# Sequential substitution of a nanobody against a DUF3135 domain-containing protein

The target is a DUF3135 domain-containing protein from *Motiliproteus*, and the binder is a nanobody.

Target sequence: MDISQKMSPRQQATLSTLIRRFNQERLPRIQAMQVRVHQGELLGEIELQYLERVIRDLRRNQAKALGNPRFEALLSKVVALYVDVTDKALENERAFRQR

Starting nanobody sequence: QVQLQESGGGLVEAGGSLRLSCLGSGLPDSFMIVGWFRQAPGKEREFVASIFLLDGFTNYADSVKGRFTISRDNAKNTVYLQMSSLKPEDTAVYYCAGAGPSTPTVWGQGTQVTVSS

Predicted structure:
């Protein structure tokens, strides 16, 4: 993604608010899920659906955030967390079923 | 059956370039993301880059920004990782993974990249 597209001041303020609220509310919840699955816990359907909604919400705003370094960093972090959490949750479920 | 197969790894000198390929077969419509991850000996697997399959939006780890480019060829069901300005620190087994909310994460078998000084 290049820097050729510029956001208006209003668009930048909206994006900054979205990123701040995400970091304060959603990111800690996903990070807590990560800790739990690495401790061997299972995740339920509600938790998996929450992860899906988080990704969809970020993607819904991606056109507005094109080229913004803070948004790109946030999305990269969330993608990595999503893959790690869902992969480890699946591993834990397989181990539990084999008991 | 969903499968991912990496290729393109090898030995390369520092400053050199490689292009990794991740060939998908049986990719369901529910896959949202394909990503590249890497694992060096004795270290945890770490995120490298990802691409959203529907719209091509890309993300990169800070350690590879400006040096690596992820892309997709929909006609070939292949995701690429173009690596440039390679450093010895980039030495790792590189894995591609496909993930989505309705589909279990699928990992490829990995391809070794070795960057000599």
């Amino acid at each position: 993604m290049d820097i050729s597209q510029k956001m208006s001041p209003r668009q930048q303020a909206t994006l900054s608010t979205l990123i701040r609220r995400f970091n304060q509310e959603r990111l800690p919840r996903i990070q807590a899920m990560q800790v739990r699955v690495h401790q061997g816990e299972l995740l339920g359907e509600i938790e998996l659906q929450y992860l899906e909604r988080v990704i969809r919400d970020l993607r819904r705003n991606q056109a507005k955030a094109l080229g913004n370094p803070r948004f790109e960093a946030l999305l990269s972090k969330v993608v990595a967390l999503y893959v790690d959490v869902t992969d480890k949750a699946l591993e834990n479920e397989r181990a539990f079923r084999q008991r | 059956q969903v499968q991912l197969q990496e290729s393109g790894g090898g030995l390369v000198e520092a400053g050199g370039s490689l292009r990794l390929s991740c060939l998908g077969s049986g990719l369901p419509d529910s896959f949202m993301i394909v990503g590249w991850f890497r694992q060096a000996p004795g270290k945890e697997r770490e995120f490298v880059a990802s691409i959203f399959l529907l719209d091509g939006f890309t993300n990169y780890a800070d350690s590879v920004k400006g040096r690596f480019t992820i892309s997709r060829d929909n006609a070939k069901n292949t995701v690429y990782l173009q690596m440039s300005s390679l450093k010895p620190e980039d030495t790792a087994v590189y894995y591609c993974a496909g993930a989505g909310p309705s589909t279990p994460t699928v990992w490829g078998q990995g391809t070794q990249v070795t960057v000599s000084s």

Both the structures of the complexes and the binding outcomes below are computed from models, not measured.

## Trial 1: Phe52→Tyr, Leu54→Ser and Asn59→Tyr

Three CDR2 substitutions, Phe52→Tyr, Leu54→Ser and Asn59→Tyr, are made together in the starting design, and computed binding goes down. In the baseline, Phe52 lies against target Arg59, Leu75 and Val79, and Asn59 rests on Leu75 and Ser76, while Leu54 has no lasting contact. The model of the variant does not settle on a reliable binding pose, so its new contacts cannot be read. One possible reason is that two tyrosines bring extra bulk and polarity to a partly greasy surface. The starting design remains the baseline.

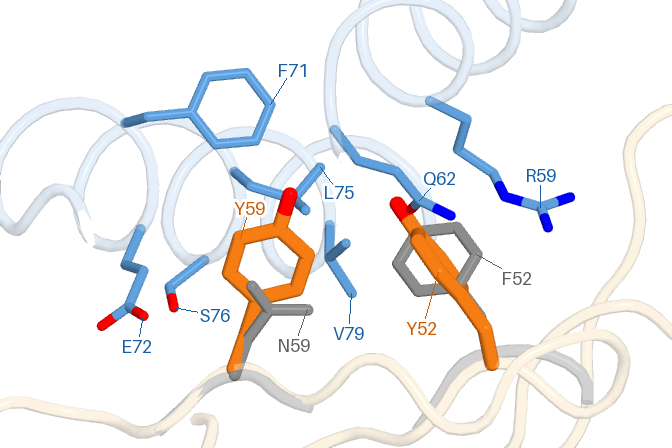
Binder substitutions Phe52→Tyr and Asn59→Tyr near target Arg59, Leu75, Ser76 and Val79, with the old side chains gray, the new ones orange and the target blue; the variant is laid onto the earlier design's pose. These views use one predicted model apiece and draw its polar contacts as dashes; some don't hold up in repeat predictions, and the text doesn't count them.

## Trial 2: Asn59→Ile, Pro101→Leu and Thr105→Ser

Asn59→Ile in CDR2 is combined with Pro101→Leu and Thr105→Ser in CDR3, and the variant ranks lower than the baseline. Before the change, Asn59 touches target Leu75 and Ser76, Pro101 sits against Glu52, and Thr105 hydrogen-bonds to Thr86. No dependable arrangement emerges for the new side chains. Isoleucine gives up the polar group of asparagine, which may matter beside Ser76, but the trial cannot separate the three effects. The baseline is unchanged.

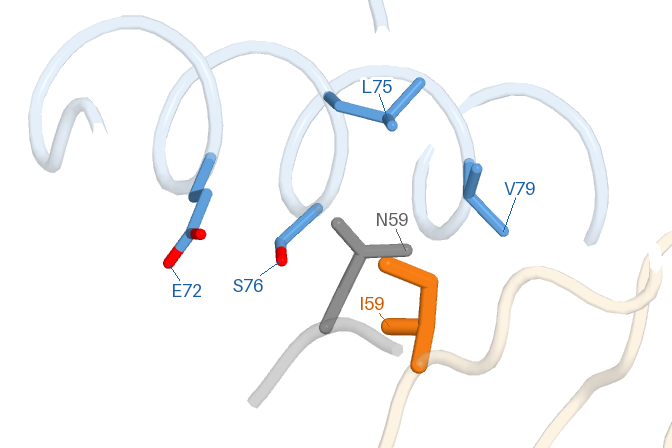
Binder substitution Asn59→Ile near target Glu72, Leu75, Ser76 and Val79.

## Trial 3: Thr58→Tyr, Pro104→Met and Thr105→Asn

With Thr58→Tyr in CDR2 and Pro104→Met and Thr105→Asn in CDR3, the predicted effect is negative. Thr58 makes no steady contact in the baseline; Pro104 lies on target Leu90, and Thr105 hydrogen-bonds to Thr86. The variant's pose is too uncertain to show what replaces these contacts. All three new side chains are larger than the old ones, so crowding is a plausible cause, though not one the model demonstrates. The starting design is kept.

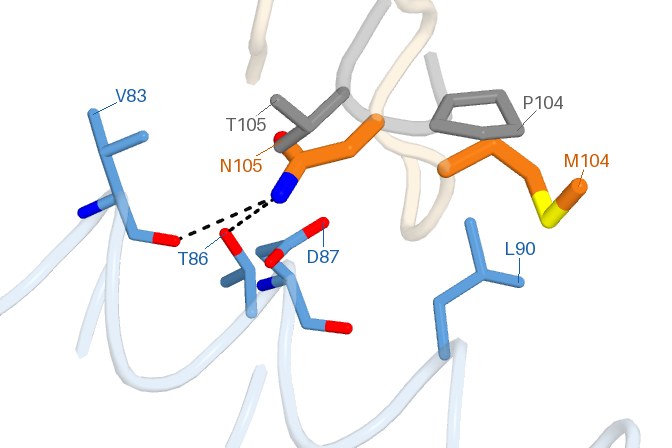
Binder substitutions Pro104→Met and Thr105→Asn near target Val83, Thr86, Asp87 and Leu90.

## Trial 4: Met32→Ser, Phe57→Gly and Ala99→Leu

Met32→Ser in CDR1, Phe57→Gly in CDR2 and Ala99→Leu in CDR3 leave computed binding essentially level. Met32 loses its packing on target Ile55 and Tyr82, while Ser32 hydrogen-bonds to Glu52. Phe57 had covered Gln62, Leu66 and Leu75; Gly57 only grazes Arg59. Leu99 packs more fully than alanine on Tyr82 and Val83.

The pose also shifts. Binder Arg45 gains a salt bridge with target Asp87 and Phe47 reaches Val79, but Ile33 loses Val79 and Phe52 loses both Leu75 and Val79. Gains and losses may roughly cancel. With no improvement in rank, the variant is not carried forward.

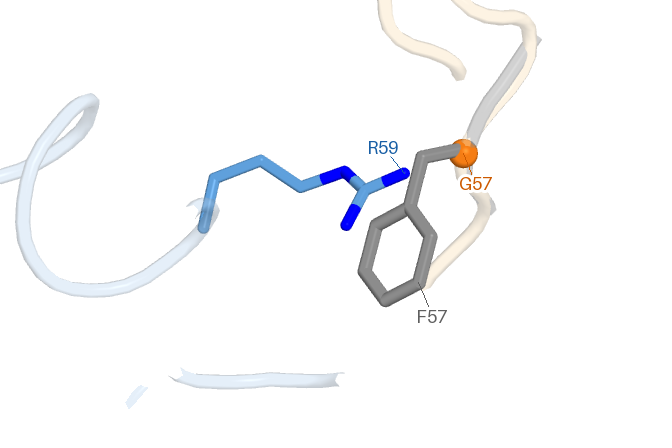
Binder substitution Phe57→Gly near target Arg59, with the old binder laid onto the new pose.

## Trial 5: Phe52→Tyr, Gly100→Ser and Thr105→Val

Phe52→Tyr in CDR2, tried with Gly100→Ser and Thr105→Val in CDR3, is predicted to destabilize the complex. The baseline has Phe52 on target Arg59, Leu75 and Val79, a hydrogen bond from the backbone of Gly100 to Tyr82, and one from Thr105 to Thr86. The variant yields no trustworthy pose. Valine is close to threonine in size but lacks its hydroxyl, so loss of the Thr86 hydrogen bond is a likely contributor. The baseline stands.

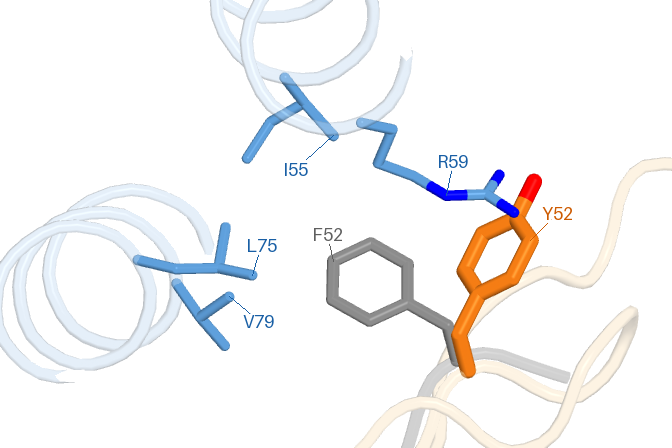
Binder substitution Phe52→Tyr near target Ile55, Arg59, Leu75 and Val79, with the variant laid onto the earlier design's pose.

## Trial 6: Leu54→Trp, Asp55→Gln and Phe57→Arg

Computed binding goes down when CDR2 receives Leu54→Trp, Asp55→Gln and Phe57→Arg. Asp55 forms a salt bridge with target Arg59 and a hydrogen bond to Gln62 in the baseline, and Phe57 packs on Gln62, Leu66 and Leu75; Leu54 has no steady partner. The new contacts remain unresolved. Charge offers a reasonable explanation: glutamine removes the negative partner of Arg59, while arginine adds another positive group to the same loop. The starting design again remains in place.

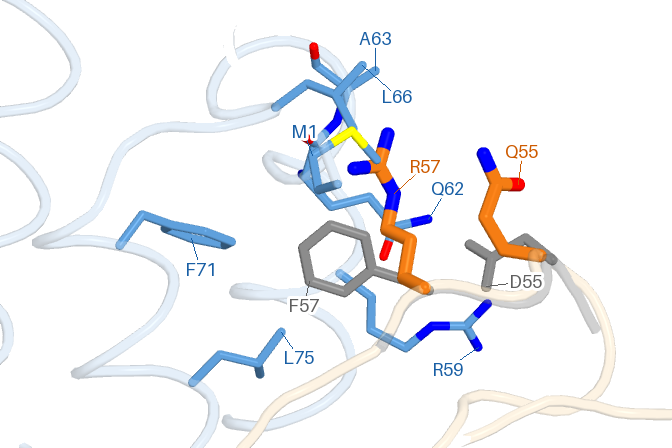
Binder substitutions Asp55→Gln and Phe57→Arg near target Arg59, Gln62, Leu66 and Leu75, with the variant laid onto the earlier design's pose.

## Trial 7: Pro104→Gly

The single CDR3 substitution Pro104→Gly is predicted to stabilize the complex by a large margin. Proline packs on target Leu90, whereas glycine makes only slight contact with Thr86 and Leu90. Elsewhere, binder Ile33 gains Tyr82, Phe47 exchanges Ala80 for Val79, and Thr105 adds a hydrogen bond to the backbone of Val83. The backbone hydrogen bond from Gly100 to Tyr82 is lost.

Glycine is smaller and more flexible than proline, which may let the neighboring contacts improve. The design with Gly104 becomes the new baseline.

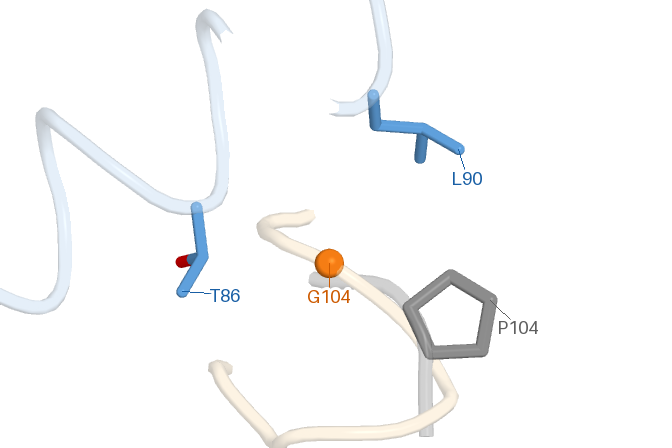
Binder substitution Pro104→Gly near target Thr86 and Leu90.

## Trial 8: Thr105→Ile

Thr105→Ile, made alone in CDR3, sends computed binding sharply down. In the new baseline, Thr105 hydrogen-bonds to the side chain of target Thr86 and to the backbone of Val83 and Asp87, and also packs on Val83 and Asp87. The isoleucine variant has no confidently modeled pose. Its side chain is greasy and cannot hydrogen-bond, which probably explains much of the loss. Thr105 is retained.

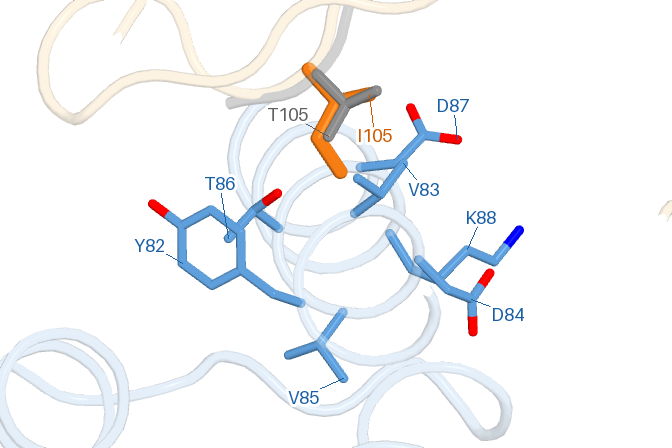
Binder substitution Thr105→Ile near target Val83, Thr86 and Asp87, with the variant laid onto the earlier design's pose.

## Trial 9: Ile33→Met

In CDR1, Ile33→Met ranks lower than the baseline. Isoleucine packs on target Val79 and Tyr82; methionine keeps Val79 but loses Tyr82. Binder Phe37 also loses its contact with Ala80. Both side chains are hydrophobic, so the difference may lie in shape, with the longer, more flexible methionine fitting less well. Ile33 stays.

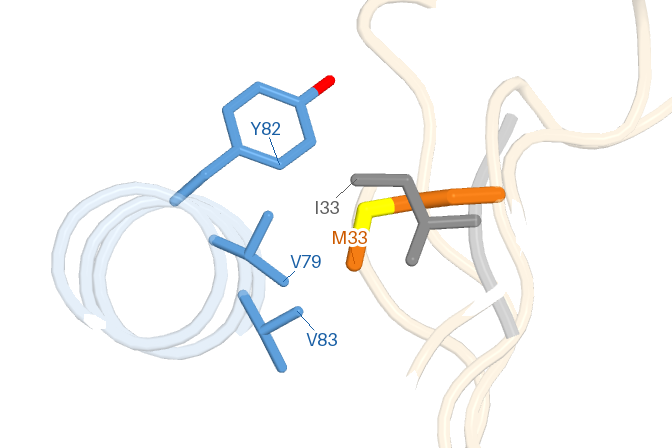
Binder substitution Ile33→Met near target Val79, Tyr82 and Val83.

## Trial 10: Met32→Phe, Leu54→Ser and Pro101→Leu

Met32→Phe in CDR1, Leu54→Ser in CDR2 and Pro101→Leu in CDR3 together have a positive predicted effect. Phe32 keeps target Ile55 and Tyr82 and adds Glu52 and Arg56. Leu101 extends the former Glu52 contact to Leu48 and Gln49. Position 54 touches Arg59 only lightly before and after, and binder Lys65 gains packing on Glu72.

The broader hydrophobic coverage from Phe32 and Leu101 may help, although the separate contributions are unknown. All three substitutions enter the baseline.

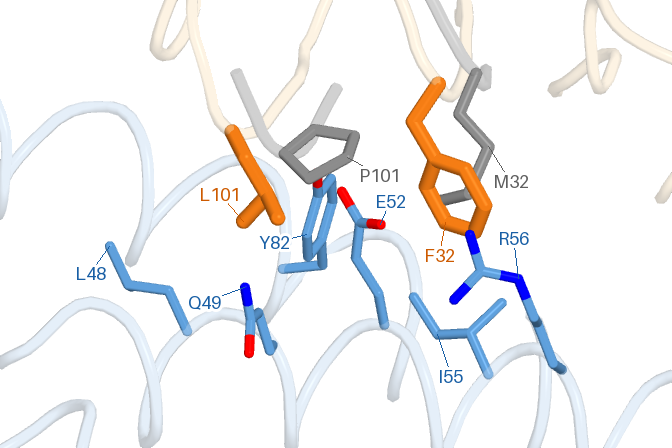
Binder substitutions Met32→Phe and Pro101→Leu near target Leu48, Gln49, Glu52, Ile55, Arg56 and Tyr82.

## Trial 11: Ser50→Phe, Phe52→Tyr and Thr105→Ile

Ser50→Phe and Phe52→Tyr in CDR2, with Thr105→Ile in CDR3, are predicted to destabilize the complex strongly. Ser50 barely meets target Val79 in the baseline, Phe52 packs on Ile55 and Arg59, and Thr105 holds its hydrogen bonds to Val83, Thr86 and Asp87. No firm pose is available for comparison. Thr105→Ile was also strongly unfavorable alone in Trial 8, so it is a probable contributor here. The baseline does not change.

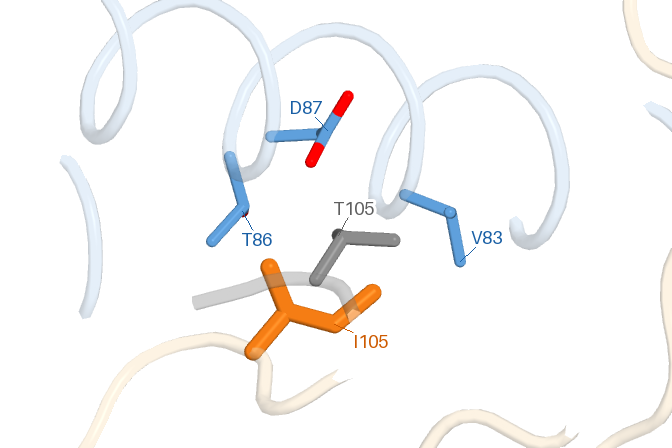
Binder substitution Thr105→Ile near target Val83, Thr86 and Asp87.

## Trial 12: Thr105→His

Another single substitution at the same CDR3 position, Thr105→His, ranks far lower. Threonine's hydrogen bonds to target Val83, Thr86 and Asp87, and its packing on Val83 and Asp87, have no reliably modeled replacement. Histidine can hydrogen-bond, so polarity alone does not seem sufficient; its larger ring may not suit a site occupied by the compact threonine. Thr105 is kept.

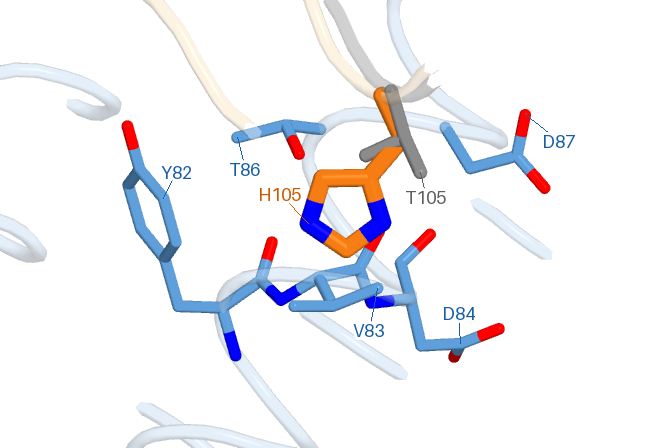
Binder substitution Thr105→His near target Val83, Thr86 and Asp87, with the variant laid onto the earlier design's pose.

## Trial 13: Phe32→Ser, Leu101→Phe and Gly104→Pro

Phe32→Ser in CDR1, together with Leu101→Phe and Gly104→Pro in CDR3, produces a large drop in computed binding. Phe32 packs on target Glu52, Ile55, Arg56 and Tyr82, Leu101 covers Leu48, Gln49 and Glu52, and Gly104 touches Thr86 and Leu90 only lightly. The variant's contacts cannot be assigned with confidence. Serine is too small and polar to replace the phenylalanine surface, a likely but unisolated part of the loss. The substitutions are discarded.

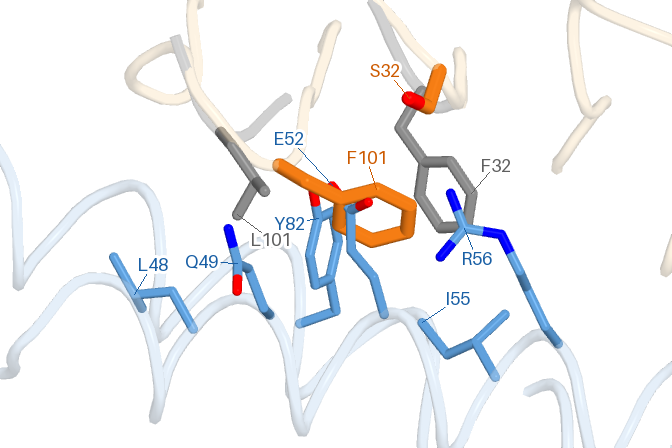
Binder substitutions Phe32→Ser and Leu101→Phe near target Leu48, Gln49, Glu52, Ile55, Arg56 and Tyr82, with the variant laid onto the earlier design's pose.

## Trial 14: Gly104→Ala

Gly104→Ala adds just one methyl group in CDR3, yet the predicted effect is strongly negative. Glycine makes only marginal contact with target Thr86 and Leu90, and the alanine variant has no well-determined pose. The known contacts therefore do not explain the size of the drop; a need for glycine's small size or flexibility is one possibility. Gly104 remains.

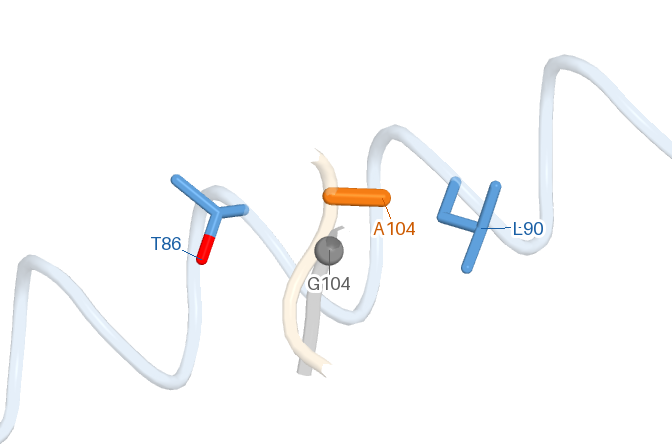
Binder substitution Gly104→Ala near target Thr86 and Leu90.

## Trial 15: Gly100→Arg, Leu101→Lys and Thr103→Ala

Three CDR3 substitutions, Gly100→Arg, Leu101→Lys and Thr103→Ala, rank far lower than the baseline. Arg100 makes a backbone hydrogen bond to target Tyr82, but Lys101 loses Leu48 and Gln49 and only brushes Glu52. Ala103 loses threonine's faint contact with Leu90.

Binder Ser102 gains hydrogen bonds to Glu52, and Trp107 packs on Asp87. Against this, Ile33 loses Tyr82, Lys65 loses Glu72 and Ala99 loses Val83. Replacing greasy Leu101 with a charged side chain may contribute to the decline. The baseline is retained.

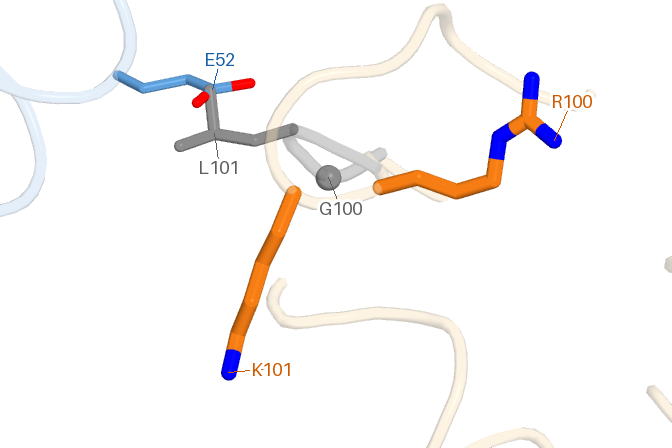
Binder substitutions Gly100→Arg and Leu101→Lys near target Glu52, with the old binder laid onto the new pose.

## Trial 16: Phe57→Gly

Made alone in CDR2, Phe57→Gly ranks higher than the baseline. Phenylalanine packs on target Arg59, Gln62 and Leu75, while glycine barely meets Arg59. Binder Phe52 gains Val79, the backbone of Thr58 hydrogen-bonds to Gln62, and the side chain of Asn59 hydrogen-bonds to Glu72. Lys65 loses its packing and salt bridge with Glu72.

Removing the bulky ring may allow these neighboring contacts, which would offset its own lost packing. Gly57 joins the baseline.

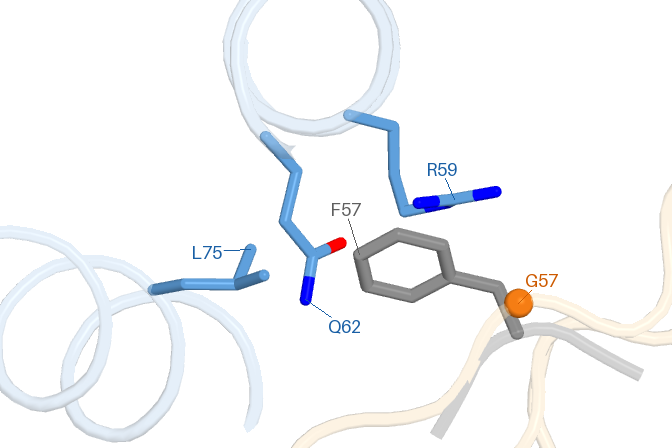
Binder substitution Phe57→Gly near target Arg59, Gln62 and Leu75.

## Trial 17: Phe32→His, Phe52→Asp and Thr105→Leu

Phe32→His in CDR1, Phe52→Asp in CDR2 and Thr105→Leu in CDR3 drive computed binding far down. In the baseline, Phe32 packs on target Glu52, Ile55, Arg56 and Tyr82, Phe52 packs on Ile55, Arg59 and Val79, and Thr105 hydrogen-bonds to Val83, Thr86 and Asp87. The replacement pose is not resolved. Aspartate loses the hydrophobic character of Phe52, and leucine cannot supply Thr105's hydrogen bonds; either could contribute. The baseline from Trial 16 is kept.

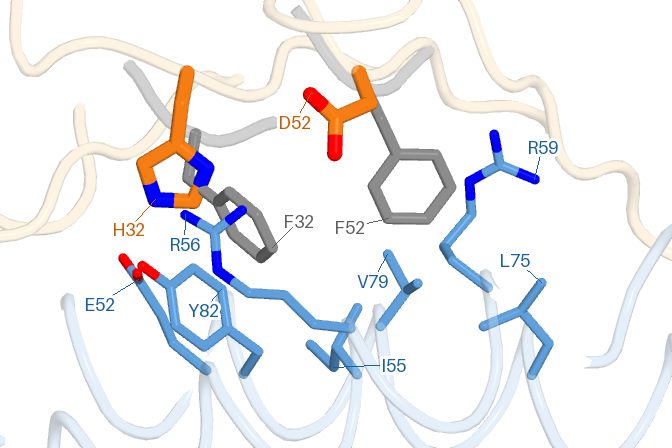
Binder substitutions Phe32→His and Phe52→Asp near target Glu52, Ile55, Arg56, Arg59, Val79 and Tyr82, with the variant laid onto the earlier design's pose.

## The final design and what this target wants from a binder

The best-ranked design is the one from Trial 16. It carries Met32→Phe, Leu54→Ser, Phe57→Gly, Pro101→Leu and Pro104→Gly, and its computed binding is far above that of the start.

Final nanobody sequence: QVQLQESGGGLVEAGGSLRLSCLGSGLPDSFFIVGWFRQAPGKEREFVASIFLSDGGTNYADSVKGRFTISRDNAKNTVYLQMSSLKPEDTAVYYCAGAGLSTGTVWGQGTQVTVSS

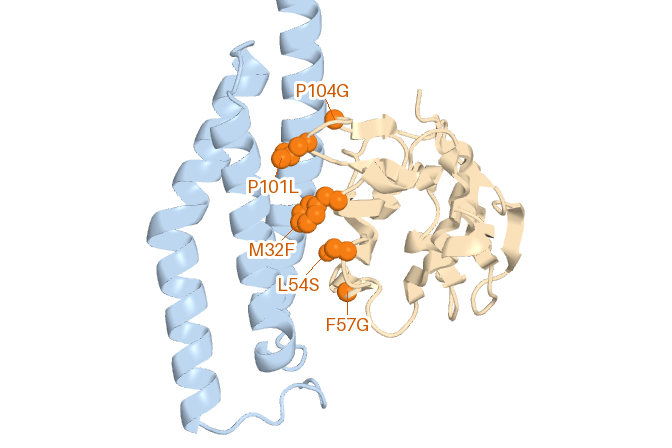
The whole final complex, with the target pale blue, the binder pale orange and the side chains that differ from the start shown as orange spheres.

The predictions favor a largely hydrophobic binder surface against the target's helices, fixed by a few polar contacts. Phe32 and Leu101 suit the area around Leu48, Glu52, Ile55 and Tyr82, although they improved the ranking only as part of a group. Ile33 is favored over methionine beside Val79 and Tyr82. Phe52 is best left in place: tyrosine and aspartate appear only in lower-ranked combinations, so their own effects remain uncertain.

Position 105 most clearly wants threonine, compact and able to hydrogen-bond to Val83, Thr86 and Asp87. Isoleucine and histidine each fail alone in the predictions, while serine, asparagine, valine and leucine were tested only in groups. Asp55 offers a negative charge to Arg59, and Asn59 offers polar contacts to Glu72 and Ser76; changes at either position are unfavorable only in combination.

Small residues matter too. Glycine is strongly favored over proline and alanine at position 104, and over phenylalanine at position 57. The predictions advise against adding bulk at these sites, replacing Thr105, or judging a substitution only by the contacts its own side chain makes.